The target is a thioredoxin-dependent peroxiredoxin from Bacteria.

Target sequence: MNFPFTNGDKAFDFQLTDCLGKEWRLSDHSGKLVCLYFARGEYCPTTRGEFAYFNAFARLFKKMNCEFVFVVNGGRAEHAKFAKDLRIALPILVDDDGAIGEKYGIYGVNHNDMKRDDYKNYIAPGVYLIDVEGEISAFWLASAPRGLPSPESILGILGYAEHNNGKY

Starting antibody, heavy-chain then light-chain, with residues numbered sequentially along each: VH: EVQLQQSGTVLARPGASVKMSCKASGYNFEIFAMHWVKQRPGQGLEWIGTIFPELGIASYNQKFKGKAKLTAVTSASTAYMEVSSLTNEDSAVYYCTRSFAGGIYPLGYWGQGTSVTVSS VL: DVLMTQTPLSLPVSLGDQASISCRSSQSDEYSNVLNFPEWYLQKPGQSPKLLIYKVSKRLSGVPDRFSGSGSGTDFTLKISRVEAEDLGVYYCFQGVYGPTFGGGTKLEIK

Here is the predicted structure of the unmutated complex.
């Protein structure tokens, strides 16, 4: 019911503005590998740690021809401050009404650590890898037994895509 | 030609620490990750962790957190692993290994191994 | 983490026989659709492991064409069409995508 994709499906195009006001559109990154990390927000201590850790690999993602972005559900000013304070170089896209997350099957779920009672702003995290032709090659959901990938796992997969003309 | 030359055999007592080295040549050491793998006598291969010299970051198998410490000295093109609080379970051959291409896998280049024996 | 289960643990053969080694990954794809690109390594006695096959079926340069890899999903196979003496040793499957994990090994040995 909840998950709309299989391998090889085209990713839904979209445009969002990052927390620093810069526009970002998926289709502008054709010819690159793209990683979309739909995450909780900076209000979550675990998510803050994940953002910092993934950000430490930003140069390697770029060297692997990978556009890596986070997608959060609102909190533009809070994420702008977070990005400045921790020098986050990876874009943090703001999905104000959760519409993009919903198209990717990423819905809010009820968790004890939510700072707000608004379920629309609460994201069950997920990661998508998209190839140079805009096709979904892999995805992870936080609710799955394997959980979410590490930056190391993503780098491993990116290496295989590099050897296969940007296809996974 | 990529080569990984590991330090020599170590005989150690329980409770001690050992620091072994993996000297790399034939490539730009800084831009490739280096993995470490353990193999006890007559047993299989076990991933210990990975160091990313460019980033100064090491990632560990949970089993080896606190047991192994990975470091690198880029100017010497050398990766190091220190194994602490040695017990008989730490007696093994330890390999360093690097991917053969971009990314961090597959593991195409292997050192010759460093044998560590822990005895009382 | 993903478990890599190899069978058999020991595979006695005569020279010239075909050999087949199985590797199965543990995973749940109920909520995720992820890539599984096993690699195969051979470790001869007294030597370091050597990469044979990566990305399921791609042979490393210099690996004889009697070695072939196949499989999909969670089930993967390494085949040796005509075993030679130099092929004896322990074979390991490996995956790095979900945290680096080796299979338990399969010893290819003479009957």
């Amino acid at each position: 019911m909840n998950f709309p994709f299989t391998n090889g499906d085209k990713a839904f195009d979209f445009q969002l503005t990052d927390c620093l006001g810069k526009e970002w559109r998926l289709s502008d990154h054709s010819g690159k590998l793209v990683c979309l990390y739909f995450a909780r927000g900076e209000y979550c201590p675990t998510t803050r740690g994940e953002f910092a850790y993934f950000n430490a690999f930003a140069r390697l993602f770029k060297k692997m021809n990978c556009e890596f972005v986070f997608v959060v559900n609102g909190g533009r000013a809070e994420h702008a401050k977070f990005a400045k304070d921790l020098r986050i170089a990876l874009p943090i896209l703001v999905d104000d009404d959760g519409a993009i997350g919903e198209k990717y099957g990423i819905y809010g779920v009820n968790h004890n650590d939510m700072k707000r009672d608004d379920y629309k702003n609460y994201i069950a995290p997920g990661v998508y890898l998209i190839d140079v032709e805009g096709e979904i090659s892999a995805f992870w959901l936080a609710s799955a037994p394997r959980g979410l990938p590490s930056p190391e796992s993503i780098l491993g997969i990116l290496g295989y895509a590099e050897h296969n003309n940007g296809k996974y | 030609e990529v080569q990984l030359q590991q330090s020599g055999t170590v005989l150690a007592r329980p409770g001690a620490s050992v620091k072994m080295s993996c000297k790399a040549s034939g490539y730009n050491f800084e831009i490739f990750a280096m993995h470490w793998v353990k193999q006890r006598p007559g047993q299989g291969l076990e991933w210990i962790g990975t160091i990313f010299p460019e980033l100064g970051i090491a990632s560990y198998n949970q089993k080896f957190k606190g047991k192994a410490k990975l470091t690198a000295v880029t100017s010497a093109s050398t990766a190091y692993m220190e194994v602490s609080s040695l017990t008989n379970e730490d007696s093994a051959v330890y390999y360093c290994t690097r991917s053969f291409a971009g990314g961090i896998y597959p593991l195409g280049y292997w050192g010759q191994g460093t044998s560590v024996t822990v005895s009382s | 983490d993903v478990l890599m289960t190899q069978t058999p643990l020991s595979l006695p053969v005569s020279l010239g026989d075909q050999a087949s080694i199985s590797c199965r990954s543990s995973q749940s794809d109920e909520y995720s659709n992820v890539l599984n690109f096993p690699e195969w390594y051979l470790q001869k006695p007294g030597q370091s492991p050597k990469l044979l096959i990566y990305k399921v079926s791609k042979r490393l340069s210099g690996v004889p064409d009697r070695f072939s890899g196949s499989g999909s999903g969670t089930d993967f196979t390494l085949k040796i069409s005509r075993v030679e003496a130099e092929d004896l040793g322990v074979y390991y499957c490996f995956q790095g995508v979900y945290g680096p994990t080796f299979g338990g090994g399969t010893k290819l040995e003479i009957k």

Every structure and every binding effect described here is computed, not measured, and only experiments could confirm any of it.

Would heavy-chain I104T hurt how this binder sticks to the target? No, the prediction is of no real effect, so the baseline stays as it is. Position 104 sits in CDR-H3, the heavy-chain's third binding loop. I104 lies against the target's E152, L155 and G156. T104 gives up that contact, but its side chain forms a hydrogen bond with the backbone of E152. Perhaps the new polar contact roughly pays for the lost greasy one.

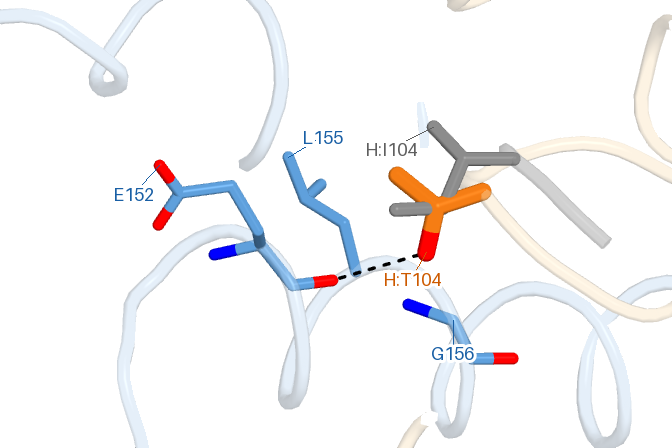
Heavy-chain I104T near the target's E152, L155 and G156, with the old side chain in gray, the new one in orange and the target's residues in blue. Each close-up shows one of several predicted models, with close polar atoms joined by dashes; only those that persist from model to model count as bonds in the text.

Does light-chain K55L bring about stronger binding than that of the baseline? Yes, stronger binding is predicted, and this design becomes the new baseline. Position 55 is in CDR-L2. K55 only grazes the target's Y160, N164, K167 and Y168, whereas L55 rests firmly on Y160 and H163. Nearby, light-chain D29 now touches P145, and the side chain of light-chain K58 forms a hydrogen bond with the backbone of H163. A likely reason is that an uncharged, greasy side chain suits the aromatic Y160 better than a lysine does.

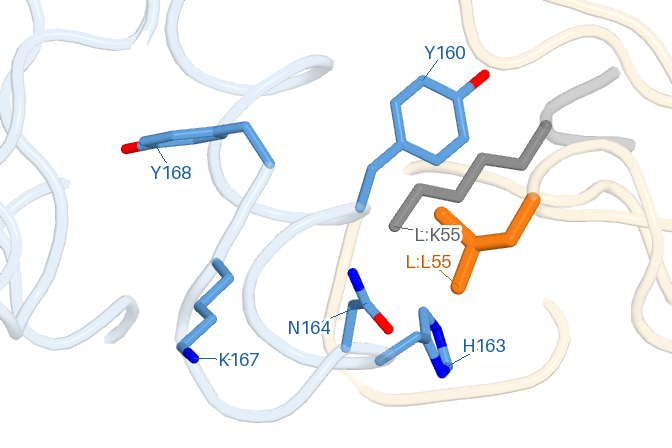
Light-chain K55L beside the target's Y160, H163, N164, K167 and Y168.

Compare the heavy-chain G103N variant with the baseline: which binds the target more tightly? The G103N variant, according to the prediction, and it is carried forward. Position 103 is in CDR-H3, where glycine has no side chain to offer and makes only slight contact with the target's M64, G159 and E162. N103 forms hydrogen bonds with K63 and E162, lies against both of them and M64, and adds a backbone hydrogen bond to E162. Heavy-chain A101 and Y105 also gain backbone hydrogen bonds to H163. There is a cost: heavy-chain I104 moves off L155 and G156 and onto M64, and heavy-chain F52 leaves E152. The inference is that a polar side chain suits this charged stretch of the target.

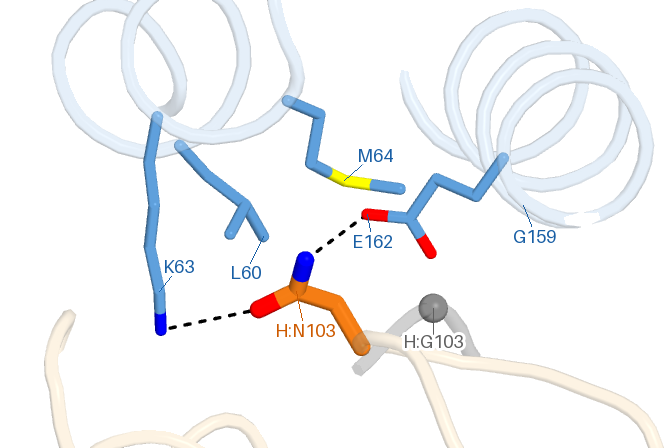
Heavy-chain G103N facing the target's L60, K63, M64, G159 and E162.

Could you give me your best estimate of whether heavy-chain N103F strengthens, weakens or preserves binding to the target? Weakens, by this estimate, so N103 stays. F103 settles against the target's L60 and M64, but the hydrogen bonds to K63 and E162 disappear. Heavy-chain E54 does gain a salt bridge, a pairing of opposite charges, with R59, and F52 touches E152 again. Those gains don't appear to be enough, probably because phenylalanine can't satisfy the charged residues that asparagine was bonding.

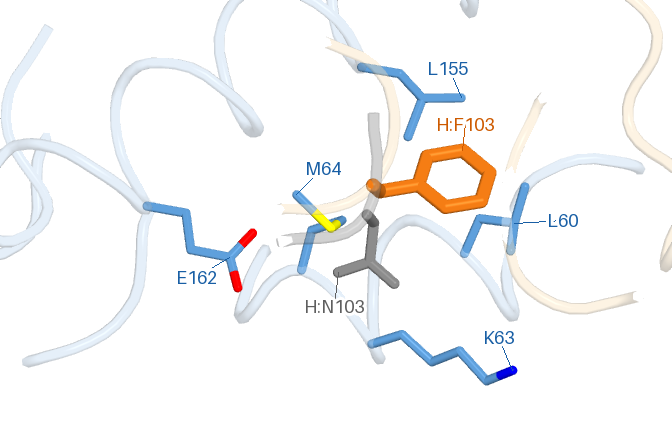
Heavy-chain N103F with the target's L60, K63, M64, L155 and E162.

Can you please tell me, is the heavy-chain P106L variant better, worse, or the same as the baseline for binding the target? Worse, the prediction says, and P106 is kept. This residue is also in CDR-H3, resting on the target's H163. L106 keeps that contact and adds Y160, so locally it looks like a gain. Yet the whole modelled pose shifts: heavy-chain A101 loses its backbone hydrogen bond to H163, and N103 loses its bond to K63. Proline is unusually rigid, and replacing it may let the loop settle differently.

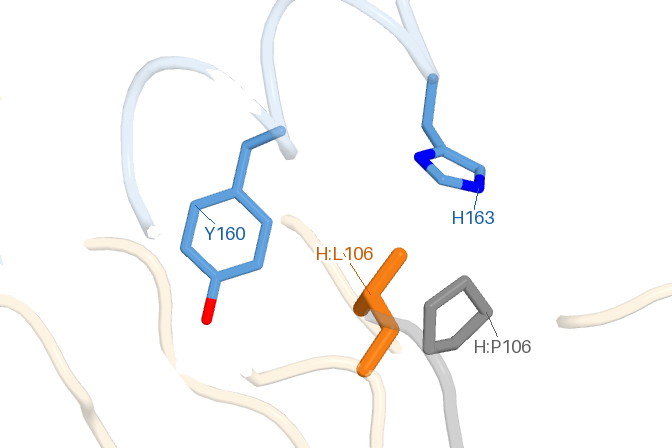
Heavy-chain P106L against the target's Y160 and H163.

Would heavy-chain I104V hurt how this binder sticks to the target? Yes, it's predicted to hurt, and the baseline keeps I104. In the present baseline, I104 rests on the target's M64, and V104 does the same, with no other change of note. The contacts therefore explain little. Valine is slightly smaller and, unlike the threonine tried earlier, brings no hydrogen bond in return, which may be the difference.

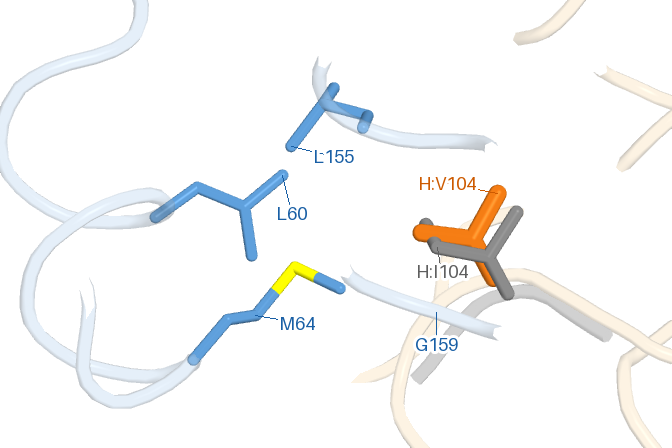
Heavy-chain I104V near the target's L60, M64, L155 and G159.

Does light-chain Y54F bring about stronger binding than that of the baseline? No, binding is predicted to weaken, so Y54 remains. Position 54 belongs to the framework, the scaffold that carries the loops, yet it reaches the target's H163. F54 still lies against H163. What goes missing is the backbone hydrogen bond from heavy-chain A101 to that same histidine. The substitution removes only a hydroxyl group, and since Y54 shows no hydrogen bond to the target, the contacts don't say clearly why losing it matters.

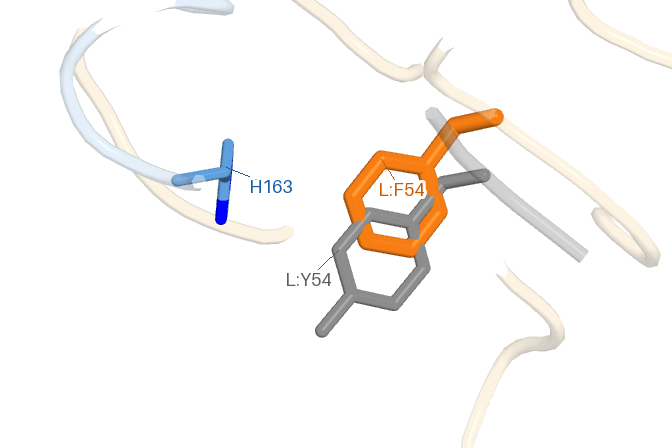
Light-chain Y54F at the target's H163.

Compare the light-chain L35W variant with the baseline: which binds the target more tightly? Neither; they look equivalent in the prediction, and the baseline stands. L35, in CDR-L1, makes a backbone hydrogen bond to the target's Y168, while W35 merely brushes that residue. Elsewhere, light-chain D29 gains a salt bridge with R146, Y31 reaches F139 and heavy-chain I104 reaches L155. Against that, light-chain N33 leaves F139 and L55 leaves N164. The gains and losses may simply cancel.

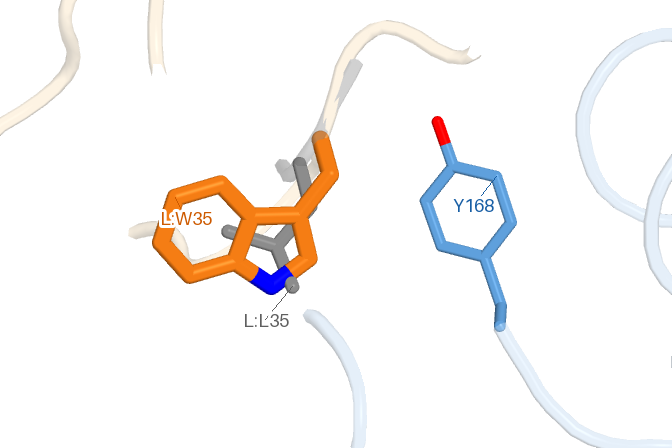
Light-chain L35W beside the target's Y168.

Could you give me your best estimate of whether heavy-chain I104L strengthens, weakens or preserves binding to the target? Preserves it, by this estimate, and I104 stays in the baseline. L104 keeps the contact with the target's M64 and adds L155, while neighboring heavy-chain Y105 lets go of Y160. Leucine is as large and as greasy as isoleucine, so an even result is plausible.

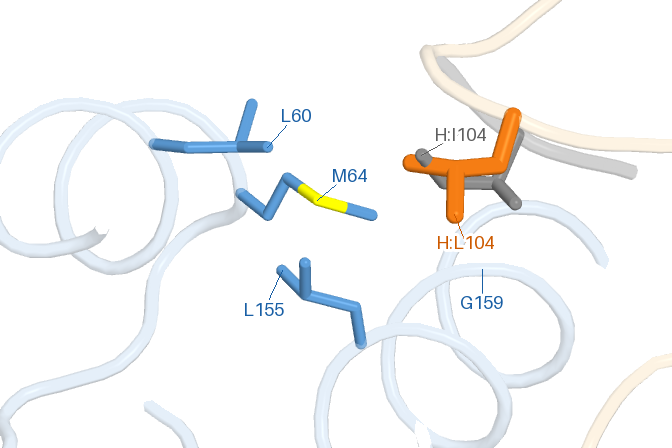
Heavy-chain I104L among the target's L60, M64, L155 and G159.

Can you please tell me, is the light-chain Y54V variant better, worse, or the same as the baseline for binding the target? Much worse, by prediction, so Y54 is kept again. V54 loses the target's H163 and barely meets Y160. The disturbance spreads: heavy-chain A101 loses its backbone hydrogen bond to H163, and N103 its bond to K63. New contacts, including a salt bridge between heavy-chain E54 and R59, don't seem to compensate. Valine has no aromatic ring and is much smaller, which probably leaves H163 without a partner here.

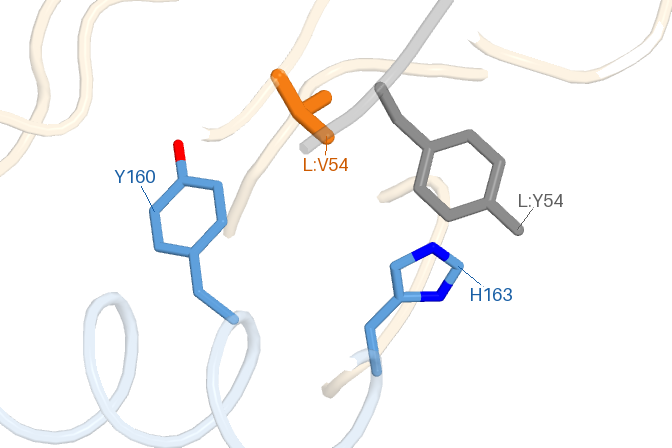
Light-chain Y54V near the target's Y160 and H163.

Would heavy-chain N103H hurt how this binder sticks to the target? No, it should help, the prediction says, and this design becomes the new baseline. H103 keeps both the side-chain and the backbone hydrogen bonds to the target's E162, still touches M64, and now reaches L60. It gives up K63, though heavy-chain E54 now lies against that lysine. Heavy-chain I104 also touches L155, while I31 loses a backbone hydrogen bond to K63. Histidine is both polar and aromatic, so it may combine asparagine's bond to E162 with the broader surface of a ring.

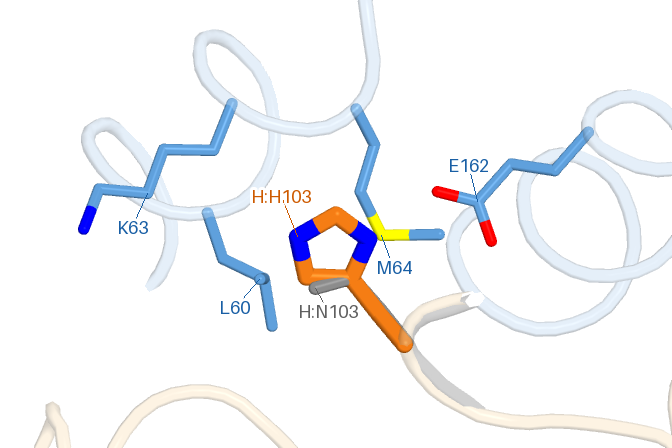
Heavy-chain N103H with the target's L60, K63, M64 and E162.

Does light-chain G96M bring about stronger binding than that of the baseline? No, binding is expected to weaken, and G96 stays. In CDR-L3, G96 makes a backbone hydrogen bond to the target's Y160. M96 makes one to S153 instead, and its long side chain covers G156, I157 and Y160. That looks generous, but across the interface heavy-chain F52 leaves L60 and L155, and S59 no longer rests on E152. Perhaps the added bulk crowds a spot that suits glycine.

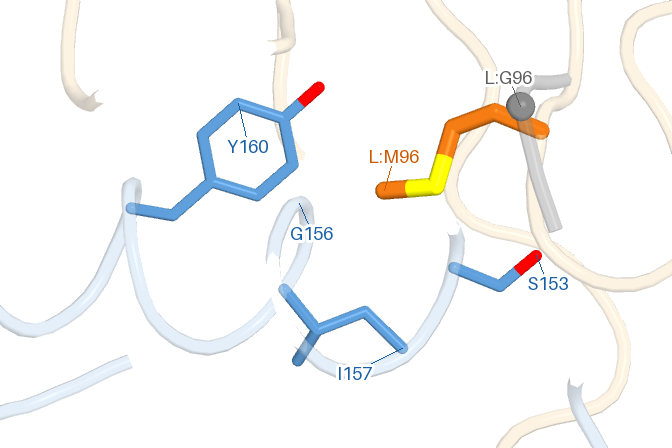
Light-chain G96M near the target's S153, G156, I157 and Y160, with the old binder laid onto the new pose.

Compare the heavy-chain I31L variant with the baseline: which binds the target more tightly? The baseline does, in the prediction, so I31 remains. Position 31 is in CDR-H1, and I31 has no lasting contact with the target. L31 just touches K63, while heavy-chain H103 loses its hold on L60. That loss fits the result, but the contacts don't show how a change at 31 would cause it.

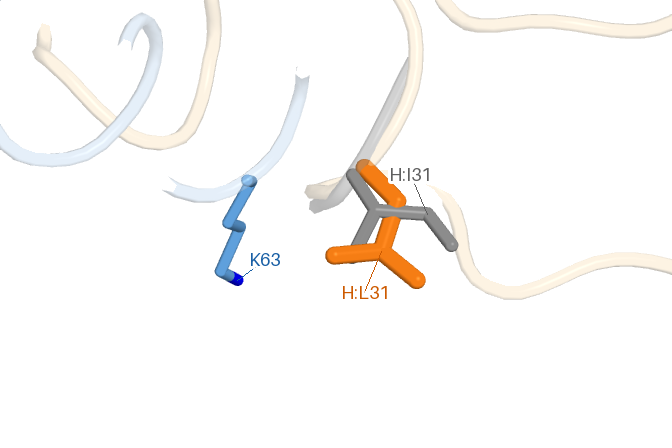
Heavy-chain I31L near the target's K63.

Could you give me your best estimate of whether light-chain Y98H strengthens, weakens or preserves binding to the target? Weakens, by this estimate, and Y98 is retained. Y98, in CDR-L3, forms a hydrogen bond with the target's W140 and lies across R146. H98 loses the bond and only skims R146, and neighboring light-chain V97 loses touch with S153. Heavy-chain E54 gains a salt bridge with R59, apparently too little to make up for it. Histidine's smaller ring probably covers less of this surface.

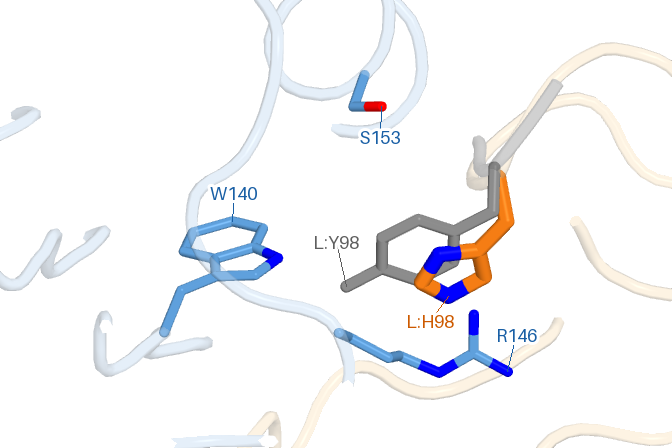
Light-chain Y98H with the target's W140, R146 and S153.

Can you please tell me, is the heavy-chain I57Q variant better, worse, or the same as the baseline for binding the target? Far worse, the prediction says, so I57 stays. In CDR-H2, I57 nestles against the target's A56 and F57, and Q57 hardly meets either. Heavy-chain H103 also loses L60 and its packing against E162, and light-chain L35 loses its backbone hydrogen bond to Y168. A polar glutamine is likely a poor match for such a greasy patch.

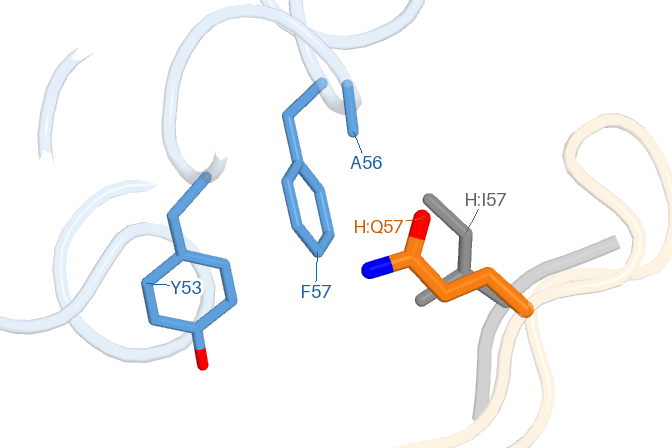
Heavy-chain I57Q by the target's Y53, A56 and F57.

Would heavy-chain S59K hurt how this binder sticks to the target? Yes, it's predicted to hurt badly, and the baseline keeps S59. Also in CDR-H2, S59 both touches the target's E152 and forms a hydrogen bond with it. K59 still touches E152 but loses the bond, and no salt bridge appears despite the opposite charges. Meanwhile heavy-chain E54 swaps K63 for a salt bridge with R59, I57 leaves A56 and I104 leaves M64. Lysine's length and bulk may push this close-fitting region apart.

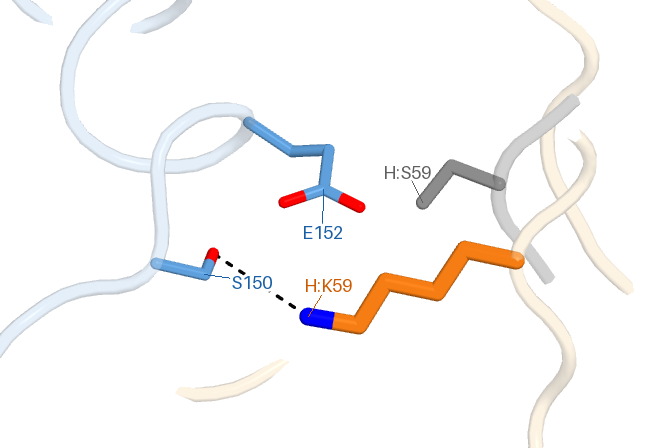
Heavy-chain S59K near the target's S150 and E152.

The best design overall is therefore the last baseline, which differs from the starting antibody by light-chain K55L and heavy-chain G103H, the latter reached by way of asparagine. It is predicted to bind far more strongly than the start.

Final design, heavy-chain then light-chain: VH: EVQLQQSGTVLARPGASVKMSCKASGYNFEIFAMHWVKQRPGQGLEWIGTIFPELGIASYNQKFKGKAKLTAVTSASTAYMEVSSLTNEDSAVYYCTRSFAGHIYPLGYWGQGTSVTVSS VL: DVLMTQTPLSLPVSLGDQASISCRSSQSDEYSNVLNFPEWYLQKPGQSPKLLIYLVSKRLSGVPDRFSGSGSGTDFTLKISRVEAEDLGVYYCFQGVYGPTFGGGTKLEIK

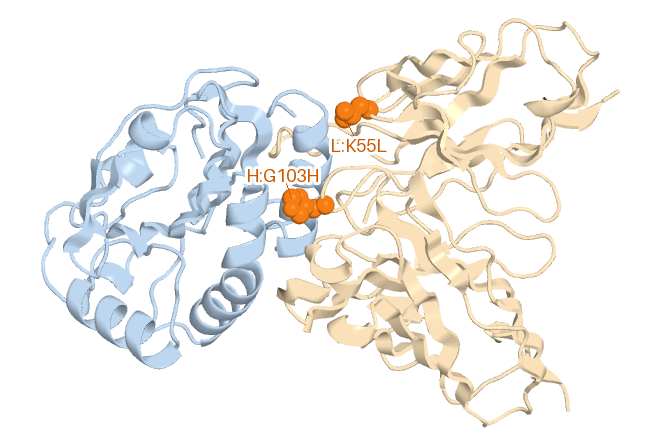
The whole final complex, with the target in pale blue, the binder in pale orange and the side chains that differ from the start as orange spheres.

So what does this target want from a binder? The predictions favor a greasy CDR-H2 contact at heavy-chain 57, against the target's A56 and F57, and a small polar residue at 59, beside E152. Glutamine at the first and lysine at the second are the substitutions to avoid. At heavy-chain 103, they favor a side chain that can hydrogen-bond with E162; histidine does best, asparagine next, and phenylalanine falls behind asparagine. Heavy-chain 104 is more forgiving: threonine, in an earlier baseline, and leucine both match isoleucine, though valine doesn't.

On the light-chain, the predictions favor leucine over lysine at 55, against Y160 and H163, and tyrosine at 54, where losing the ring costs more than losing the hydroxyl. Tyrosine also suits 98, by W140 and R146, and glycine suits 96, while 35 tolerates tryptophan. Keeping heavy-chain P106 and I31 is favored too, though the reason at 31 is unclear. The broader lesson is to judge a substitution by the whole interface, because a new local contact can come with losses elsewhere.